Engineer: The target is a putative Fis-like DNA-binding protein from Candidatus Nucleicultrix amoebiphila, or possibly one domain of it: MKSKHSTGLAQLIEEKLDIYFARLNGACSKGCLYEQIIREVEKPLLKATLKVAQGNKLKASEMLGINRNTLRKKLKEHALE

The starting binder is a 92-residue minibinder: SNEEELKREIRDLLRELIRQLREKAREIRRASRELFEEILAIGAIGAFIMRVLMPDFDDEELRRLAREFRRAFEEALTRYLRALAREQENNQ

The predicted pose of the binder on its target:
Amino acid sequence: MKSKHSTGLAQLIEEKLDIYFARLNGACSKGCLYEQIIREVEKPLLKATLKVAQGNKLKASEMLGINRNTLRKKLKEHALE
Amino acid sequence: SNEEELKREIRDLLRELIRQLREKAREIRRASRELFEEILAIGAIGAFIMRVLMPDFDDEELRRLAREFRRAFEEALTRYLRALAREQENNQ
């Protein structure tokens, strides 16, 4: 496997995903695995956006390209408000 | 020992993801969509490792690396979003 920064990483991840799916035994819990992965990425994104916007939710919603009501819902979901 | 080899590979992978995030964070000059997508892709891979692969193992170094990964990911996002905010202000 190439160990270059950008190209080698993708190949390594694909190999590990093959291992995961070979070992999967149907352990999707409440909220589904896909949704759990998305939430893991979403929380730090929301935190970082609020930090850059200095707490201004209107500015944060504009940066993220979502409306303020959607932002407030997501912030509650992640316990960030 | 197959478990030990897998743990070693997962630890190495987390270290590589952390290194990539820090390198991208240092190299941010402009907020490009491609850069954002690269950072998010690394984030999704890290999330997969932490939610899918790590629960099968009781390993303190993996937990330490997961905390480090979360910090590096948030910092890369912060730096990207600062660049984005600067460009939006310059366009106004």

Where do they meet?

Analyst: On the target's helices, where hydrophobic L17, I37, V41, L45 and M63 lie among charged residues such as E40, K47 and K51. The binder uses its second and third helices. All structures and binding changes here are computed, with none measured.

Engineer: The first design mutates the binder to L6S/R19M. Neither original residue, both in helix 1, keeps a steady target contact.

Analyst: The pair is predicted to be harmless. The replacements make no steady contact either, and the starting binder remains the working design.

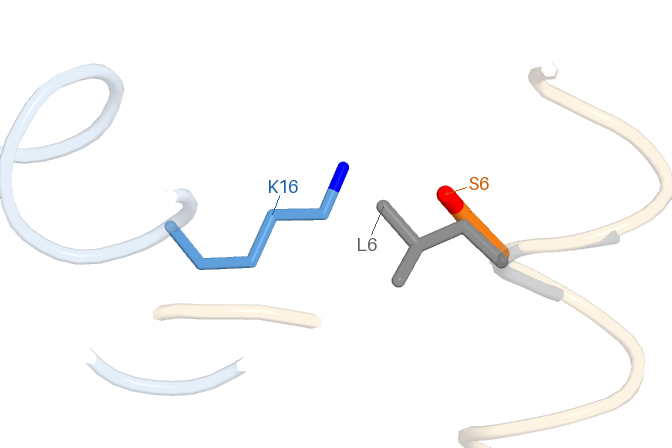
L6S near target K16, with the old side chain gray, the new one orange and target residues blue. The close-ups each come from a single predicted structure, whose polar contacts are dashed; the discussion ignores those that don't recur across predictions.

Engineer: What about L13Y/F57E? Binder L13 grazes target L9, and loop residue F57 has no stable partner.

Analyst: Predicted binding is about the same. Y13 has no steady contact, and E57 forms a salt bridge with target K16, perhaps too exposed to add much. Neither is kept.

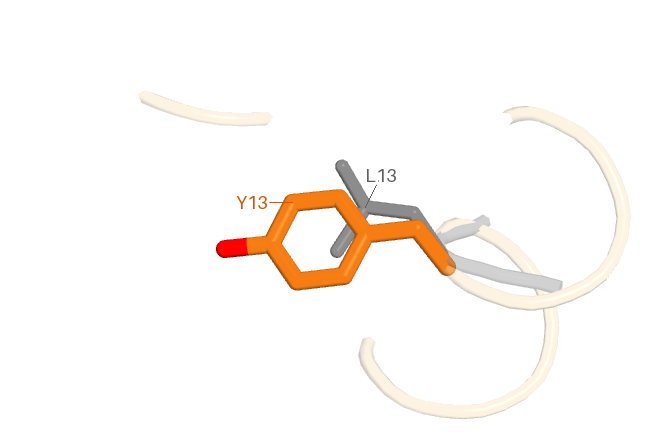
L13Y, with no target residue close enough to draw.

Engineer: L81A shrinks a helix 3 leucine that rests against target A48, T49, V52 and M63.

Analyst: It is predicted to be harmless. Alanine reaches only target V52, but binder L84 now meets target M63, which may compensate. The working design keeps leucine.

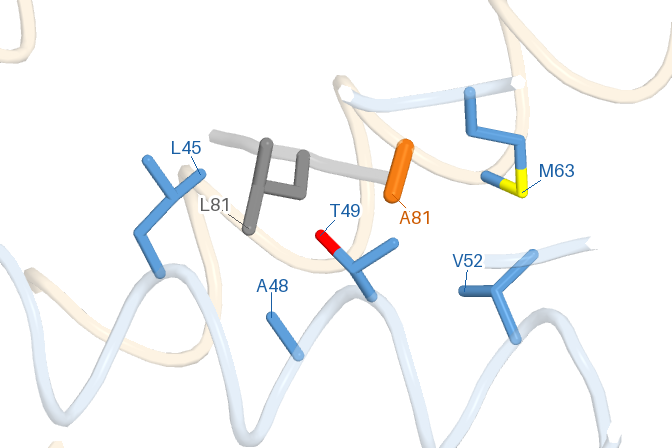
L81A among target L45, A48, T49, V52 and M63.

Engineer: And R82Q? This arginine touches target V52 and sits near the like charge of target K51.

Analyst: The prediction is neutral, so it is set aside. Glutamine keeps the contact and removes the charge pairing, suggesting that the repulsion costs little.

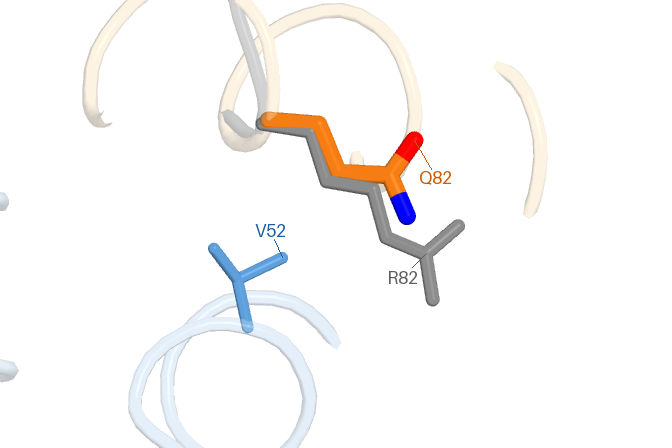
R82Q beside target V52.

Engineer: Q88M changes a glutamine late in helix 3 that only brushes target M63.

Analyst: This mutation is predicted to be helpful and enters the working design. Methionine lies against target E62 and M63, and binder L84 also reaches M63. A flexible, nonpolar side chain probably covers this patch better.

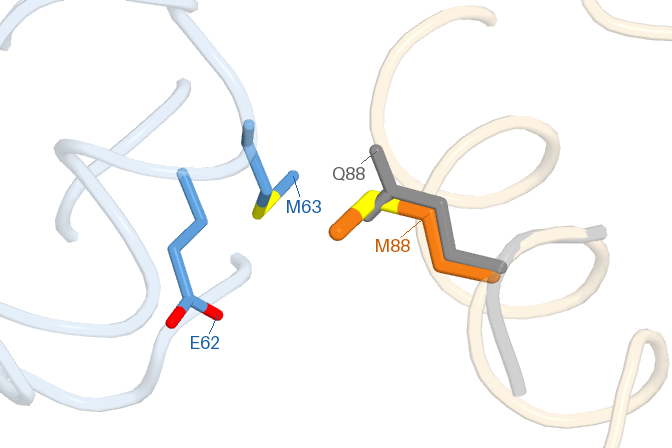
Q88M with target E62 and M63.

Engineer: Next is F48V/F73L/T78F/M88R. Binder F48 touches target I13, F73 covers target V41 and P44, T78 skims target A48 and V52, and M88 has the contacts just described.

Analyst: Together they are predicted to be very harmful. V48 switches to target I37, L73 retains only target P44, and R88 loses steady contact, although F78 meets target K51 and V52. Lost hydrophobic coverage is plausible, but no single mutation can be blamed.

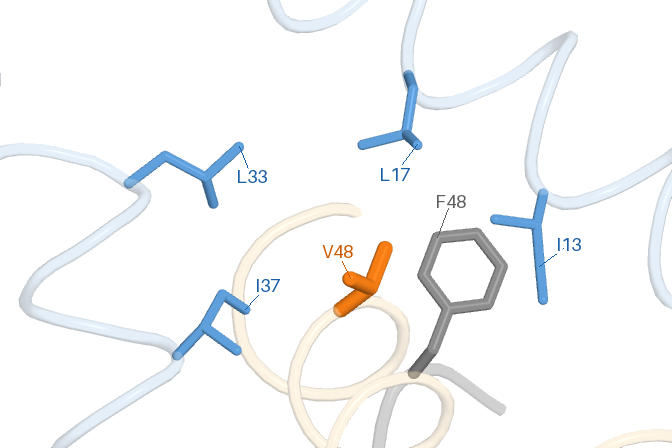
F48V among target I13, L17, L33 and I37.

Engineer: How about L77I/E89S? In helix 3, L77 sits on target P44 and L45, and E89 pairs with target K59.

Analyst: The design is predicted to be harmful and is dropped. The branched isoleucine holds only target L45, and serine loses the salt bridge. Either loss could matter.

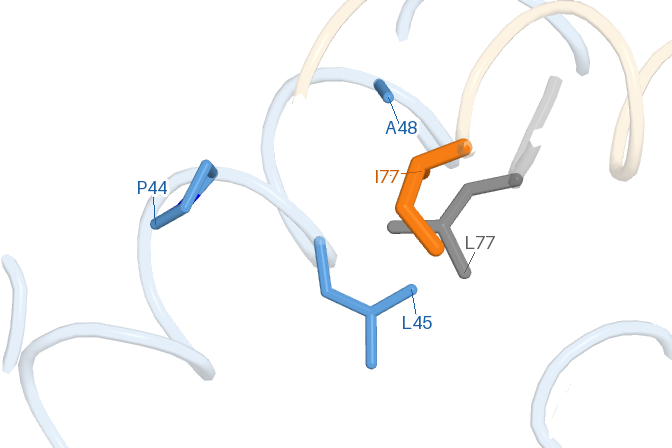
L77I near target P44, L45 and A48.

Engineer: Consider E9W/V52Y/R70K/L77Y. Binder E9 touches target H5, binder V52 meets target K16, R70 grazes target E40, and L77 covers target P44 and L45.

Analyst: The set is predicted to be severely harmful. No reliable pose emerges, so new contacts are unknown. The bulky tyrosines might crowd the interface.

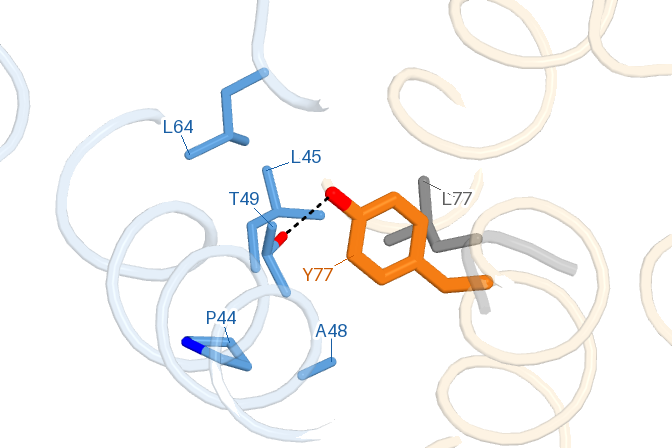
L77Y with target P44, L45, A48, T49 and L64.

Engineer: What of A47I/A85Q? A47, in helix 2, contacts target I37 and E40, while A85 lightly touches target V52, K59 and M63.

Analyst: These are predicted to be harmless, and are not adopted. I47 trades target I37 for V41, and Q85 hydrogen bonds to the backbone of target V52. The new contacts apparently bring no net gain.

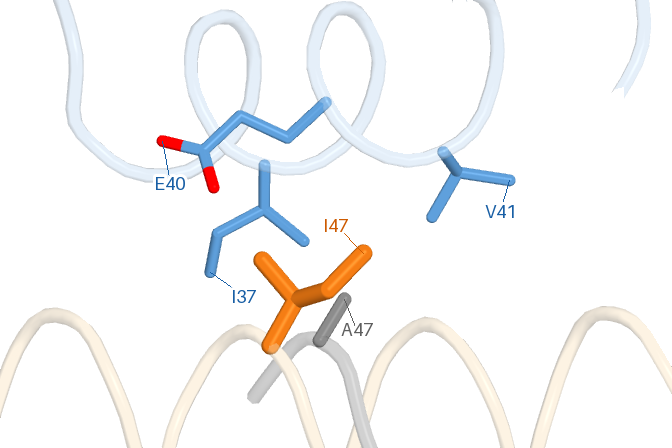
A47I beside target I37, E40 and V41.

Engineer: Then R51M/V52T/F57Y/L77R. Binder R51 forms a salt bridge with target E40, binder V52 touches target K16, F57 touches target L12, and L77 lies on target P44 and L45.

Analyst: The combination is predicted to be strongly harmful, leaving no trustworthy pose. Arginine on the nonpolar patch under position 77 is one suspect among four mutations.

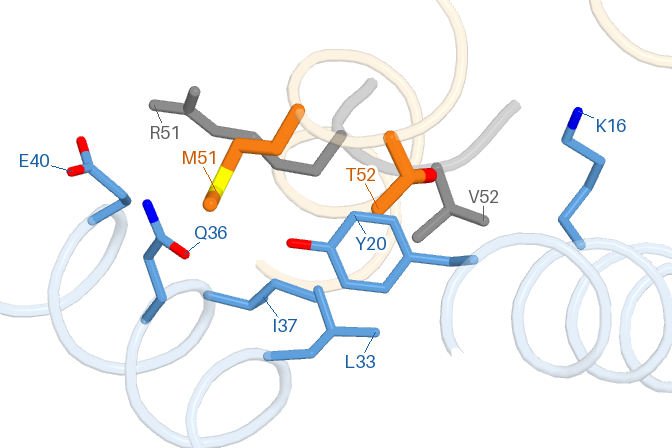
R51M and V52T with target K16, Y20, L33, Q36, I37 and E40.

Engineer: L53N/L81H replaces two leucines, one against target L12 and I13, the other against target A48, T49, V52 and M63.

Analyst: That is predicted to be very harmful. The pose shifts, N53 only grazes target R23, and binder D56 loses its salt bridge to target K16. H81 hydrogen bonds to target T49, but polar groups probably suit these greasy surfaces poorly.

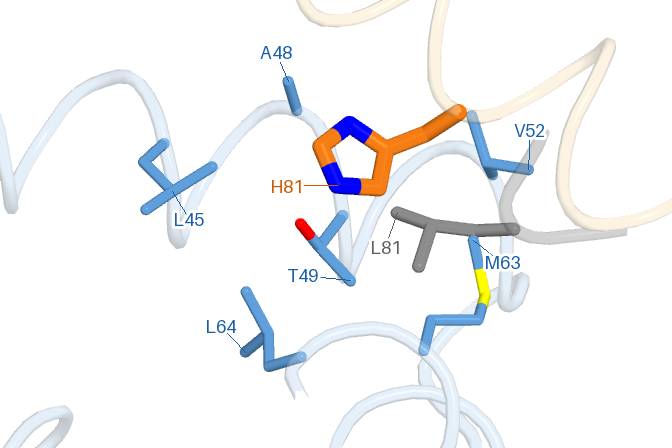
L81H among target L45, A48, T49, V52, M63 and L64.

Engineer: And V52T/R82P? Binder V52 leans on target K16, and R82 on target V52.

Analyst: Again the mutations are predicted to be severely harmful, and the pose is too uncertain to read. Proline may disrupt helix 3, though threonine's added polarity could contribute.

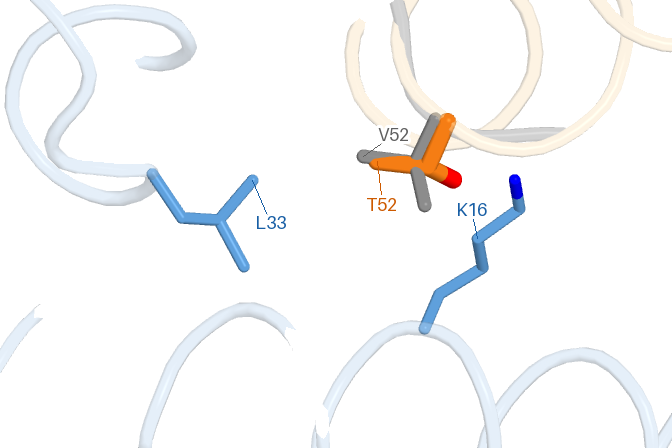
V52T near target K16 and L33.

Engineer: In D12N/R51I, binder D12 has no steady contact, while R51 lies against target E40 in a salt bridge.

Analyst: This pair is predicted to be helpful, and both join the working design. N12 still lacks a partner, I51 nestles against target Y20, Q36 and I37, and binder R70 takes over the bridge to target E40. The added hydrophobic packing is the likelier cause, though neither mutation appears alone.

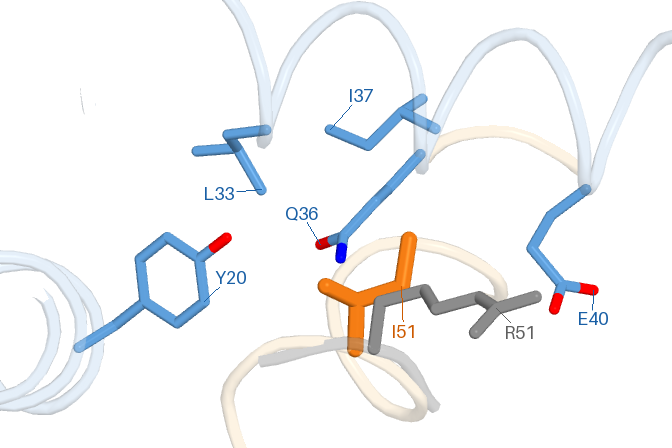
R51I with target Y20, L33, Q36, I37 and E40.

Engineer: What does L81E do? The leucine still contacts target A48, T49, V52 and M63.

Analyst: It is predicted to be harmful, so leucine stays. Glutamate keeps all those contacts except A48. Since alanine is tolerated in an earlier design, burying a charge seems a better explanation than lost packing.

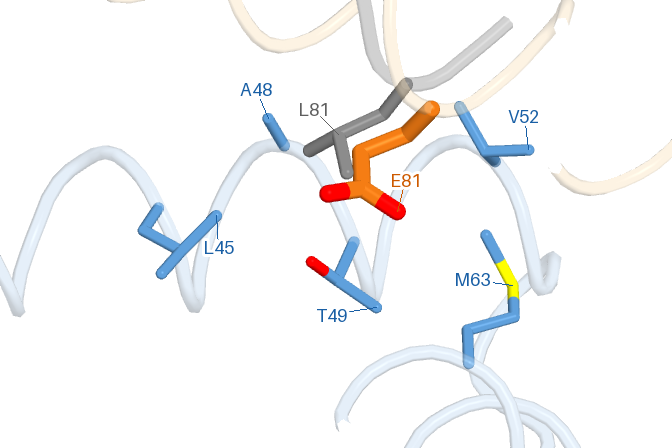
L81E among target L45, A48, T49, V52 and M63.

Engineer: Now L6Q/E9I/R82E/A85L. Binder L6 touches target L12, E9 has no steady partner, R82 meets target V52 near K51, and A85 touches target M63.

Analyst: The four are predicted to be helpful and are carried forward. Q6 adds a hydrogen bond to target E15, and I9 meets target G8 and L12. E82 removes the like-charge pairing, and L85 spans target V52, K59 and M63. Broader packing at both ends of the site may explain the gain, which belongs to the set.

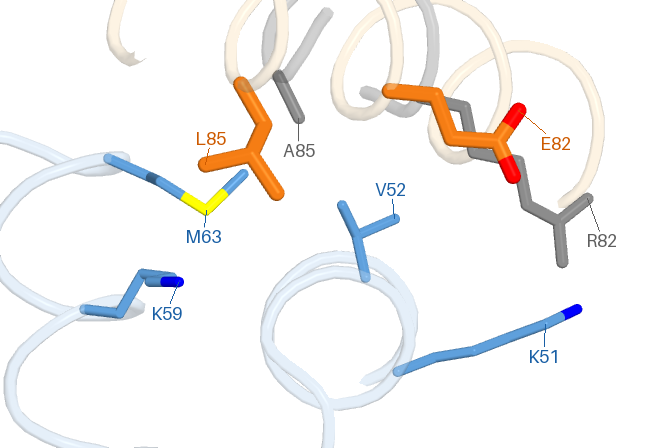
A85L and R82E with target K51, V52, K59 and M63.

Engineer: What about G43S/F73W? G43, in helix 2, just reaches target V41, and F73 rests on target V41 and P44.

Analyst: They are predicted to be harmful and are left out. S43 packs against target V41, W73 keeps both partners, and binder E74 loses packing with target K47. The contacts do not clearly explain the decline.

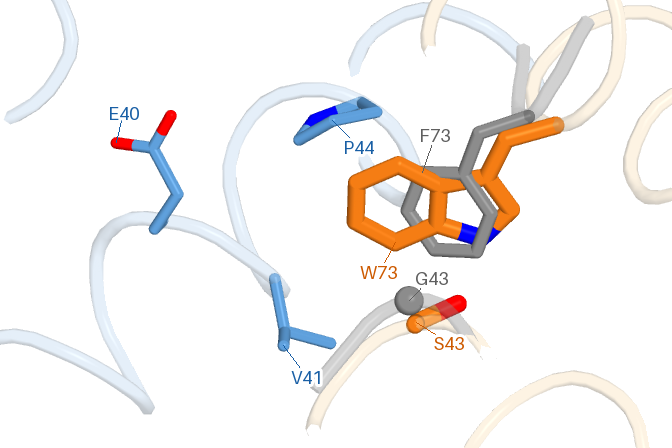
F73W and G43S beside target E40, V41 and P44.

Engineer: Which design is best overall?

Analyst: The one carrying L6Q/E9I/D12N/R51I/R82E/A85L/Q88M, predicted to bind far better than the start, with a confidently modelled interface: SNEEEQKRIIRNLLRELIRQLREKAREIRRASRELFEEILAIGAIGAFIMIVLMPDFDDEELRRLAREFRRAFEEALTRYLEALLREMENNQ

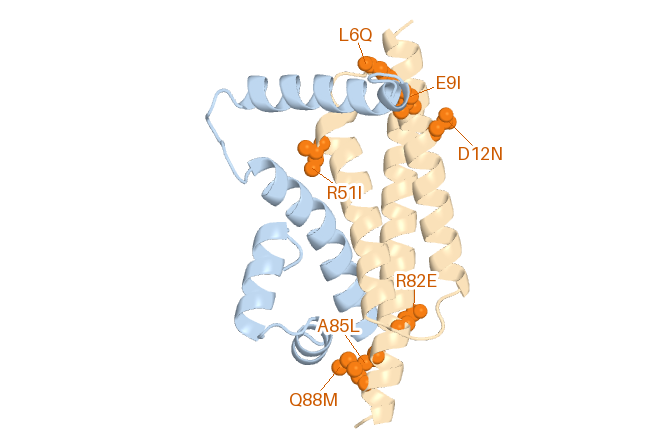
The final complex, with the target pale blue, the binder pale orange and side chains that differ from the start as orange spheres.

Engineer: So what does this target want from a binder?

Analyst: The predictions favor a long hydrophobic face. Binder F48, I51, V52 and L53 cover the region around target I13, L17 and I37. Binder F73 and L77 cover target V41, P44 and L45, while L81, L85 and M88 surround target M63, and I9 extends the face to target L12. Charge fits at the edges, where binder D56, R70 and E74 pair with target K16, E40 and K47.

The predictions favor an uncharged, nonpolar residue at binder position 81 and methionine over glutamine at 88. They caution against polar replacements at binder positions 52 and 53, replacing L77 or F73, and proline within helix 3, though that evidence comes only from combined mutations.